The target was a 3D domain-containing protein from Bacillus, or possibly one domain of it. Its site combined exposed loops with neighbouring strands and a helix, offering acidic side chains, small hydrophobic patches and accessible backbone.

Target sequence: MEATAYSVEGSPPHERITAAGIDIGKNPNIKLIAVDPKVIKLGTKVWVEGYGEAIAGDTGGAIKGNRIDVLFPTEKQALEWGRKKVKIKIMK

Starting minibinder, 86 residues: SLRLYYRILDEVYGPNPAVVRDMEPEKKRRRVFRVLRKYRREMARAGLPSVEEIEEVLRKGAERISERSAFHRVWRFMERRARAAQ

A model of the two together, with the target as the first chain:
């Protein structure tokens, strides 16, 4: 899968609640990814190479098909992640 | 000028922010810039970035990071300028 990143710090107040109803402002260190729900259902636990265990808890207009967006607390961390191919495993 | 910044954000996102969050990037771009152009003169008077500066930030961001993050950089850019103008 191709993975980009976004951040709690960079998110405007209007995007603070994720598609699964999670408040990332109150949980800034949550391991969470944005997915295409047609590919990975919201609520699914995954393992993402280089990121770790995460919940598929968000969506995005550009996150379709084999594309994900991984959440970091800070914009610096998101920029350091960049754009790269990663392995992903569905967890039970 | 923070007041103007927040007014612009509120108008972009409207009553259903989730709709804008999930909006296809080209459609979101058109919505954002429609609002920015509406406030162009007020933005200039308040010391916020020009529409042209914002276009460049978005274009450069979209080359390197997610489209969502590129819009987030636009908002942070505007916020920083709004705070500096106060």
């Amino acid at each position: 899968m191709e993975a980009t990143a976004y951040s709690v710090e960079g998110s405007p107040p209007h995007e603070r609640i994720t598609a699964a109803g999670i408040d990332i402002g109150k949980n800034p260190n949550i391991k969470l990814i944005a997915v295409d729900p047609k590919v990975i259902k919201l609520g699914t636990k995954v393992w993402v190479e280089g990121y770790g265990e995460a919940i598929a808890g968000d969506t995005g207009g550009a996150i379709k098909g084999n594309r994900i967006d991984v959440l970091f607390p800070t914009e610096k961390q998101a920029l350091e992640w960049g754009r790269k191919k990663v392995k992903i495993k569905i967890m039970k | 000028s923070l007041r103007l910044y927040y007014r612009i954000l509120d108008e972009v996102y409207g009553p259903n922010p989730a709709v804008v969050r999930d909006m296809e990037p080209e459609k979101k771009r058109r919505r954002v810039f429609r609002v920015l152009r509406k406030y162009r003169r007020e933005m200039a008077r308040a010391g916020l970035p020009s529409v042209e500066e914002i276009e460049e930030v978005l274009r450069k961001g979209a080359e390197r990071i997610s489209e969502r993050s590129a819009f987030h950089r636009v908002w942070r850019f505007m916020e920083r300028r709004a705070r500096a103008a106060q």

All structures and binding outcomes described here were computed rather than measured.

## Step 1: positions 9, 24, 68

The mutations L9F, E24W and R68D sent predicted affinity sharply down from that of the starting sequence, the initial working design. No reliable pose emerged. Binder R68 had formed salt bridges with target E15 and D58, so an aspartate there probably replaced attraction with repulsion.

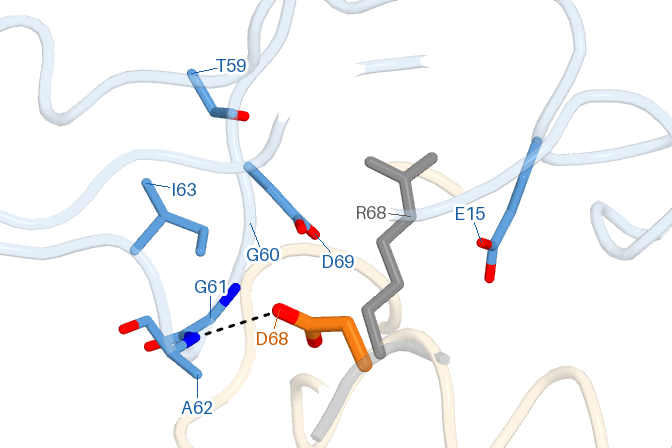
R68D near target E15, T59 and D69, with the old side chain gray, the new one orange and target residues blue. Here and below, any dashes link polar atoms that lie close in one sampled model; the text follows the consensus of the predictions, so the two can differ.

## Step 2: positions 10, 67, 72

The D10N, E67D and H72K variant was predicted to bind far worse. Its placement was uncertain. Binder D10 had hydrogen-bonded to target H14, while H72 lay against target G10, S11 and P12, a surface that a flexible lysine may cover less well than a ring.

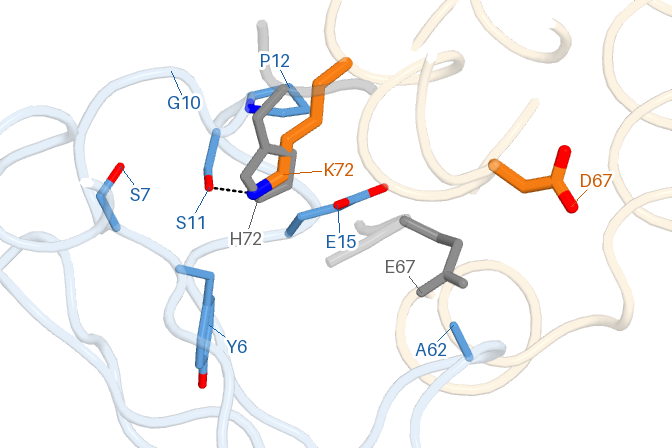
H72K and E67D beside target G10, S11, P12, E15 and A62.

## Step 3: positions 64, 66, 76

In the model, R64E, S66P and R76Q appeared to weaken binding. No dependable complex resulted. Glutamine could not keep binder R76's salt bridges to target E9 and E75, and proline may have constrained the loop touching target T4.

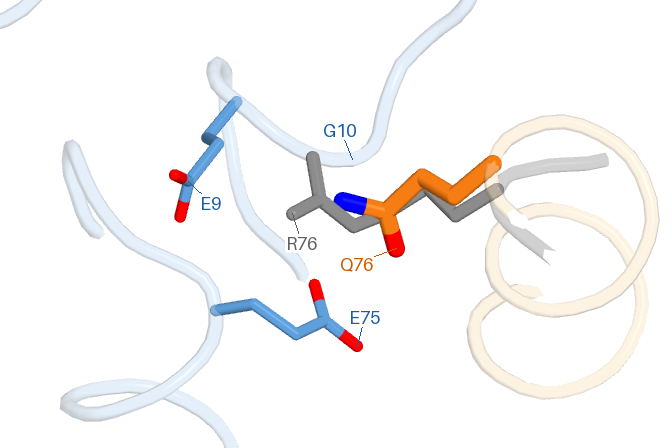
R76Q with target E9, G10 and E75.

## Step 4: positions 24, 25, 67

E24S, P25W and E67W amounted to an impairment in predicted binding. Binder P25 had rested on target A62, which E67 also grazed. Two tryptophans may have crowded this spot, although the pose was too uncertain to tell.

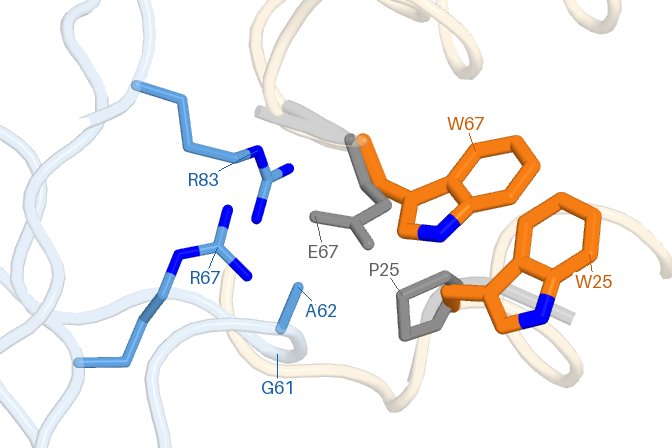
P25W and E67W around target G61, A62, R67 and R83.

## Step 5: positions 13, 21, 24

The variant carrying Y13D, R21P and E24S behaved computationally as a severely compromised binder. It found no convincing pose. Binder Y13 had covered target P12, H14 and E15; aspartate removed that ring and probably repelled E15. Proline could also have disrupted the binder's second helix.

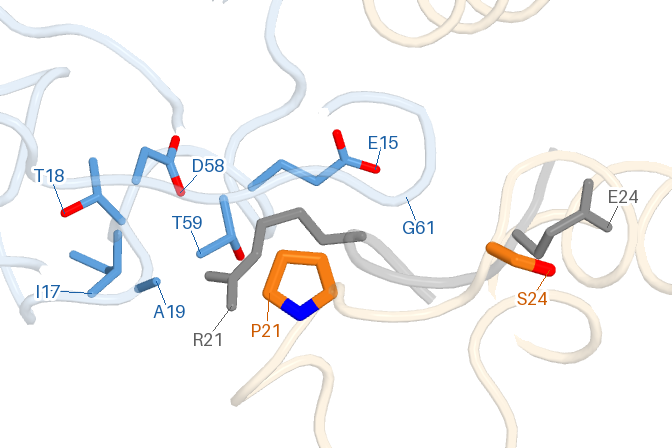
R21P and E24S near target E15, I17, A19 and G61.

## Step 6: positions 13, 68, 76

With Y13E, R68V and R76Q, the complex was expected to form far less readily. Its geometry was unresolved. Removing two salt-bridging arginines while adding a carboxylate near target E15 plausibly made the binder a poor match for this acidic surface.

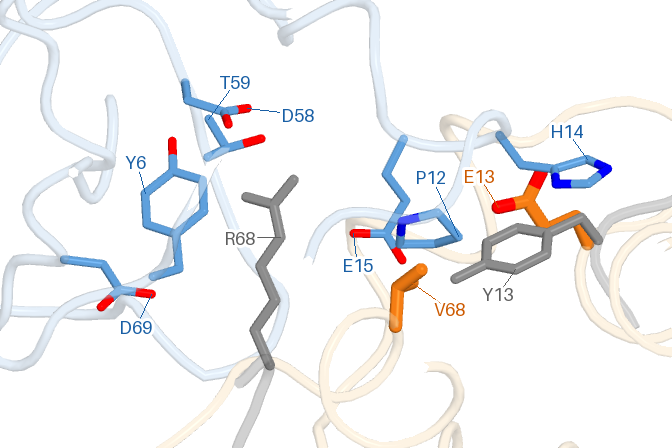
R68V and Y13E laid onto the earlier design's pose, near target Y6, H14, E15 and D58.

## Step 7: positions 21, 72, 76

R21K, H72Y and R76Q raised predicted affinity, and all were carried into the working design. Binder K21 gave up arginine's hydrogen bond to the target I17 backbone but paired with target D58. Y72 retained histidine's contacts and added packing against target Y6 and E15, suggesting that the larger ring fitted better. Binder R68 switched a salt bridge from target E15 to D69. Q76 lost its predecessor's salt bridges, so the gain may have come despite it.

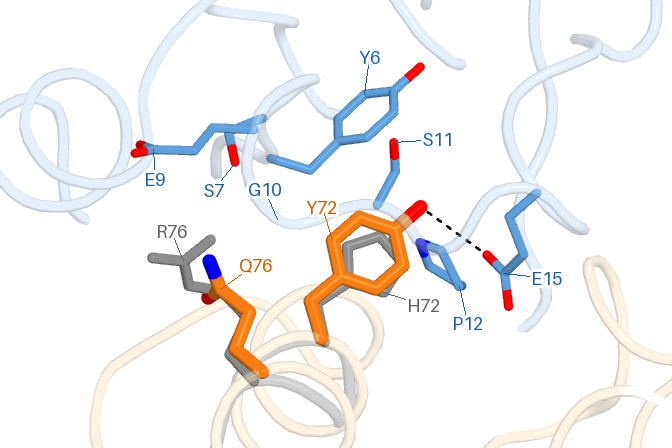
H72Y and R76Q among target Y6, E9, G10, P12 and E15.

## Step 8: positions 9, 13, 25

The L9F, Y13R and P25D variant was predicted to bind much more weakly. No pose was trustworthy. Although arginine might complement target E15, it probably could not reproduce binder Y13's packing on target P12 and H14. The changes against target H14 and A62, at binder positions 9 and 25, may also have contributed.

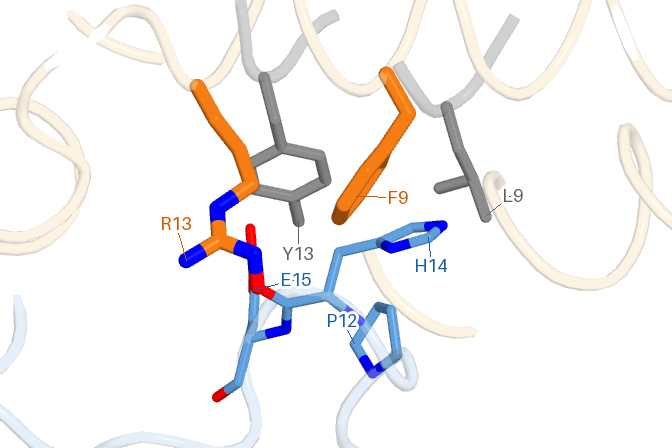
Y13R and L9F beside target P12, H14 and E15.

## Step 9: positions 72, 73, 76

In the model, Y72R, R73Y and Q76R left the binder far worse at binding. Its position became unclear. Restoring the original arginine at 76 was not enough, perhaps because binder position 72 had lost the ring spanning target Y6 and the G10–P12 loop.

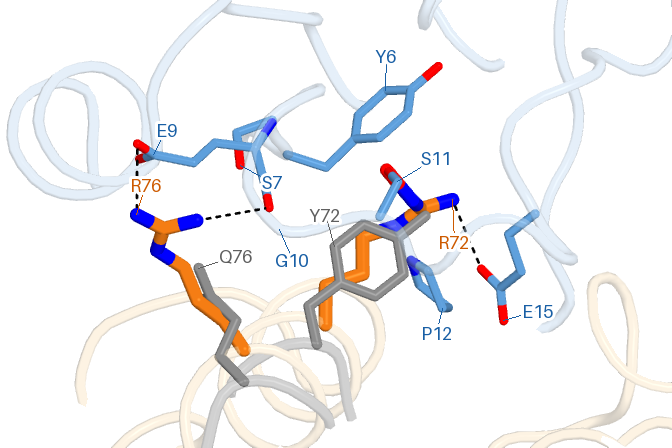
Y72R and Q76R near target Y6, E9, G10, P12 and E15.

## Step 10: positions 24, 67, 68

E24D, E67A and R68Y brought a large impairment in predicted binding. No firm pose remained. Binder E67 had paired with target R67, and binder R68 with target D58 and D69; neutral replacements could sustain none of these salt bridges.

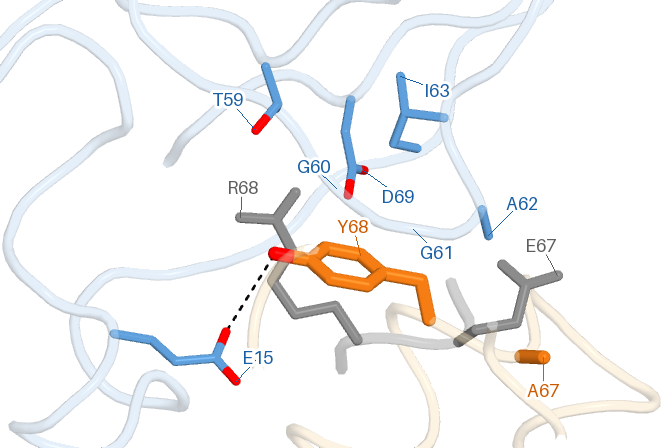
R68Y and E67A near target T59, A62 and D69.

## Step 11: positions 24, 66, 69

The variant carrying E24Q, S66Q and S69M behaved computationally as a greatly improved binder, and became the working design. Binder M69 traded serine's hydrogen bond to the target A5 backbone for packing on target Y6, S7 and E75, probably filling space left empty before. Q66 kept its earlier contacts and added a hydrogen bond to target D69. Binder Y72 lost some packing, while Q24, like the glutamate before it, only brushed target G61.

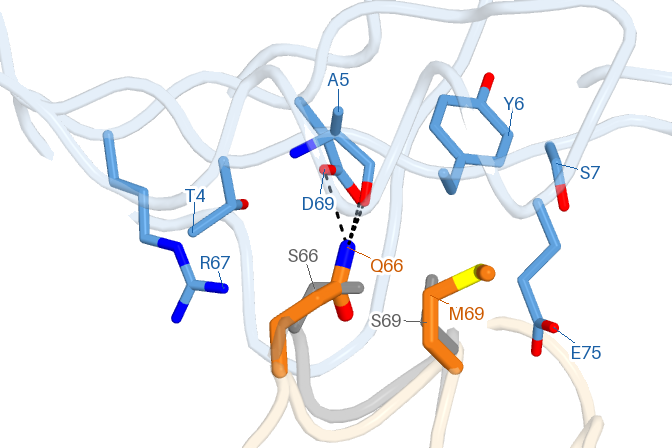
S66Q and S69M against target T4, A5, Y6, D69 and E75.

## Step 12: positions 9, 22, 68

With L9Q, D22F and R68Y, the complex was expected to form much less readily. It could not be placed reliably. Besides again removing binder R68's charge, these mutations made the contact with target P12 and H14 more polar and removed the side chain hydrogen-bonding to target T59.

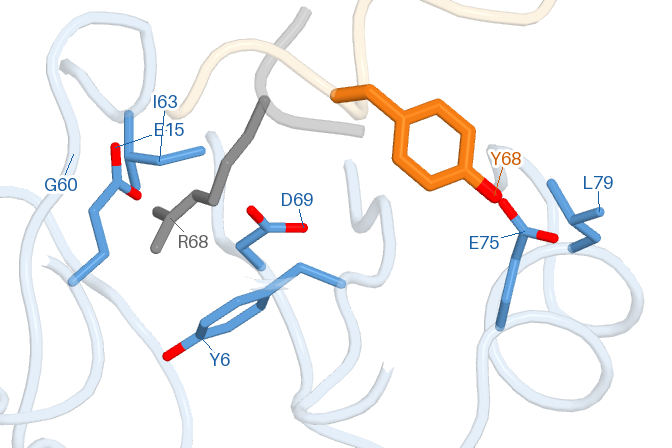
R68Y laid onto the earlier design's pose, near target Y6, E15 and D69.

## Step 13: positions 62, 65, 76

A62E, I65G and Q76K moved predicted affinity up, and all entered the working design. Binder K76 formed salt bridges with target E9 and E75, which glutamine could not, although binder R73 lost its own to E75. G65 exchanged isoleucine's packing on target L79 for a backbone hydrogen bond to target R83. Glycine may have let the loop resettle: binder R64 now engaged L79, and Q66 shifted its hydrogen bonds from target A5 and D69 to the A78 backbone. Binder position 62 made no steady contact before or after.

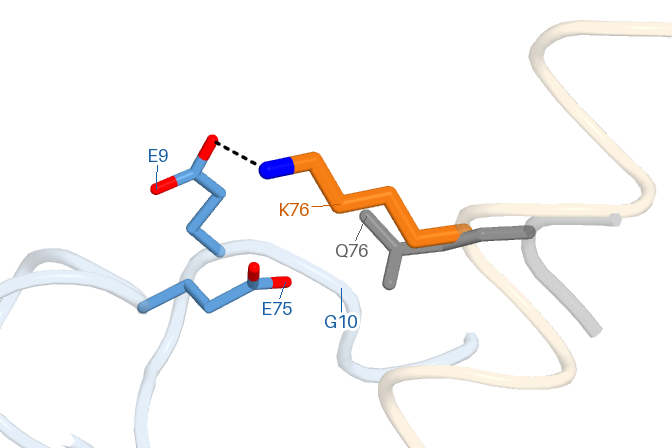
Q76K with target E9, G10 and E75.

## Step 14: positions 17, 69, 76

The P17V, M69K and K76D variant was predicted to bind far worse. No credible pose emerged. Aspartate presumably repelled target E9 and E75, while lysine brought charge where binder M69 had packed on target Y6 and A78. The effect of replacing binder P17, against target H14, was inseparable from these.

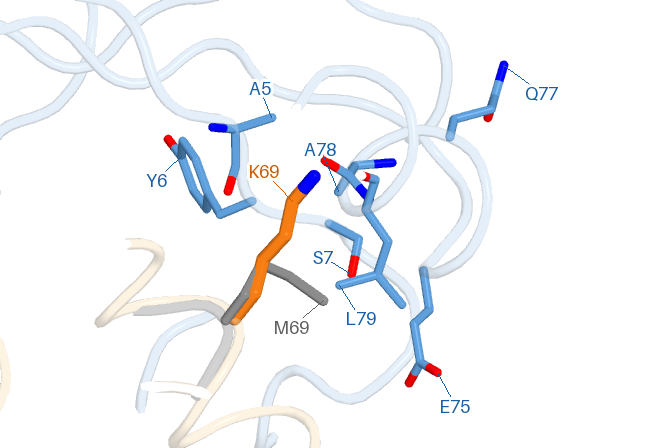
M69K laid onto the earlier design's pose, near target Y6, S7, E75 and A78.

## Step 15: positions 13, 22, 72

In the model, Y13F, D22S and Y72F appeared to weaken binding drastically. The pose became doubtful despite the modest changes. Both binder tyrosines had hydrogen-bonded to target E15, suggesting that their hydroxyls mattered, though D22S may also have disturbed the bond to target T59.

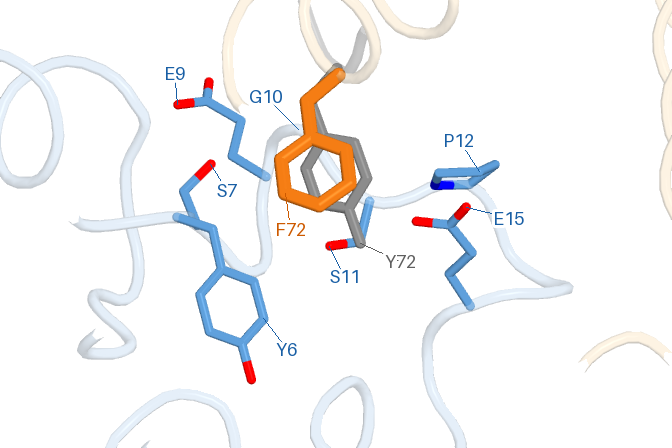
Y72F beside target G10, S11, P12 and E15.

## Step 16: positions 23, 67, 76

M23S, E67R and K76I amounted to a severe impairment in predicted binding. No reliable arrangement was found. Binder E67 had paired with target R67 and R83, which an arginine would probably repel, and isoleucine removed the charge facing target E9 and E75. Binder M23 had only skimmed target G61.

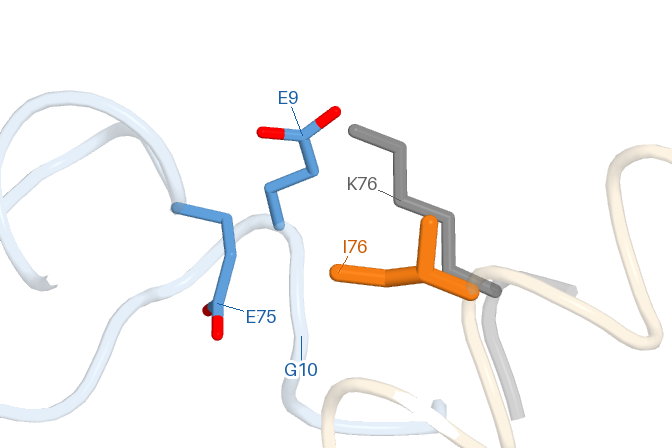
K76I with target E9, G10 and E75.

## What the predictions favoured

The best design came from step 13. It had a confidently modelled interface and was predicted to bind far better than the start, carrying R21K, E24Q, A62E, I65G, S66Q, S69M, H72Y and R76K.

Final sequence: SLRLYYRILDEVYGPNPAVVKDMQPEKKRRRVFRVLRKYRREMARAGLPSVEEIEEVLRKGEERGQERMAFYRVWKFMERRARAAQ

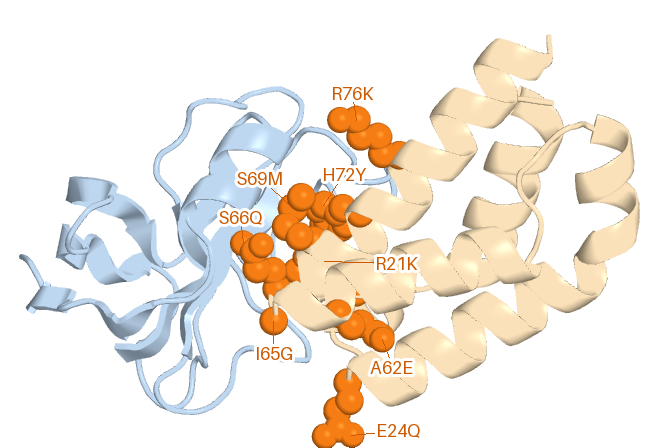
The final complex, with the target pale blue, the binder pale orange and side chains differing from the start as orange spheres.

Because mutations always came in groups, individual preferences remained inferences. The predictions favoured positive binder residues opposite the target's acids: K21 and R68 at D58, R68 also at D69, K28 at E15, and K76 at E9 and E75. Binder E67 supplied the opposite charge for target R67 and R83.

Tyrosines at binder positions 13 and 72 combined packing around target P12 with hydrogen bonds to target E15, supported by binder L9, P17 and W75 along the same loop. Methionine suited binder position 69, against target Y6 and A78, while a flexible G65 and polar Q66 accompanied hydrogen bonding around target A78, G82 and R83.

The changes to avoid, as far as the predictions showed, were reversing the paired charges, replacing binder R68, stripping either tyrosine of its ring or hydroxyl, charging position 69, and crowding target A62 with bulky side chains.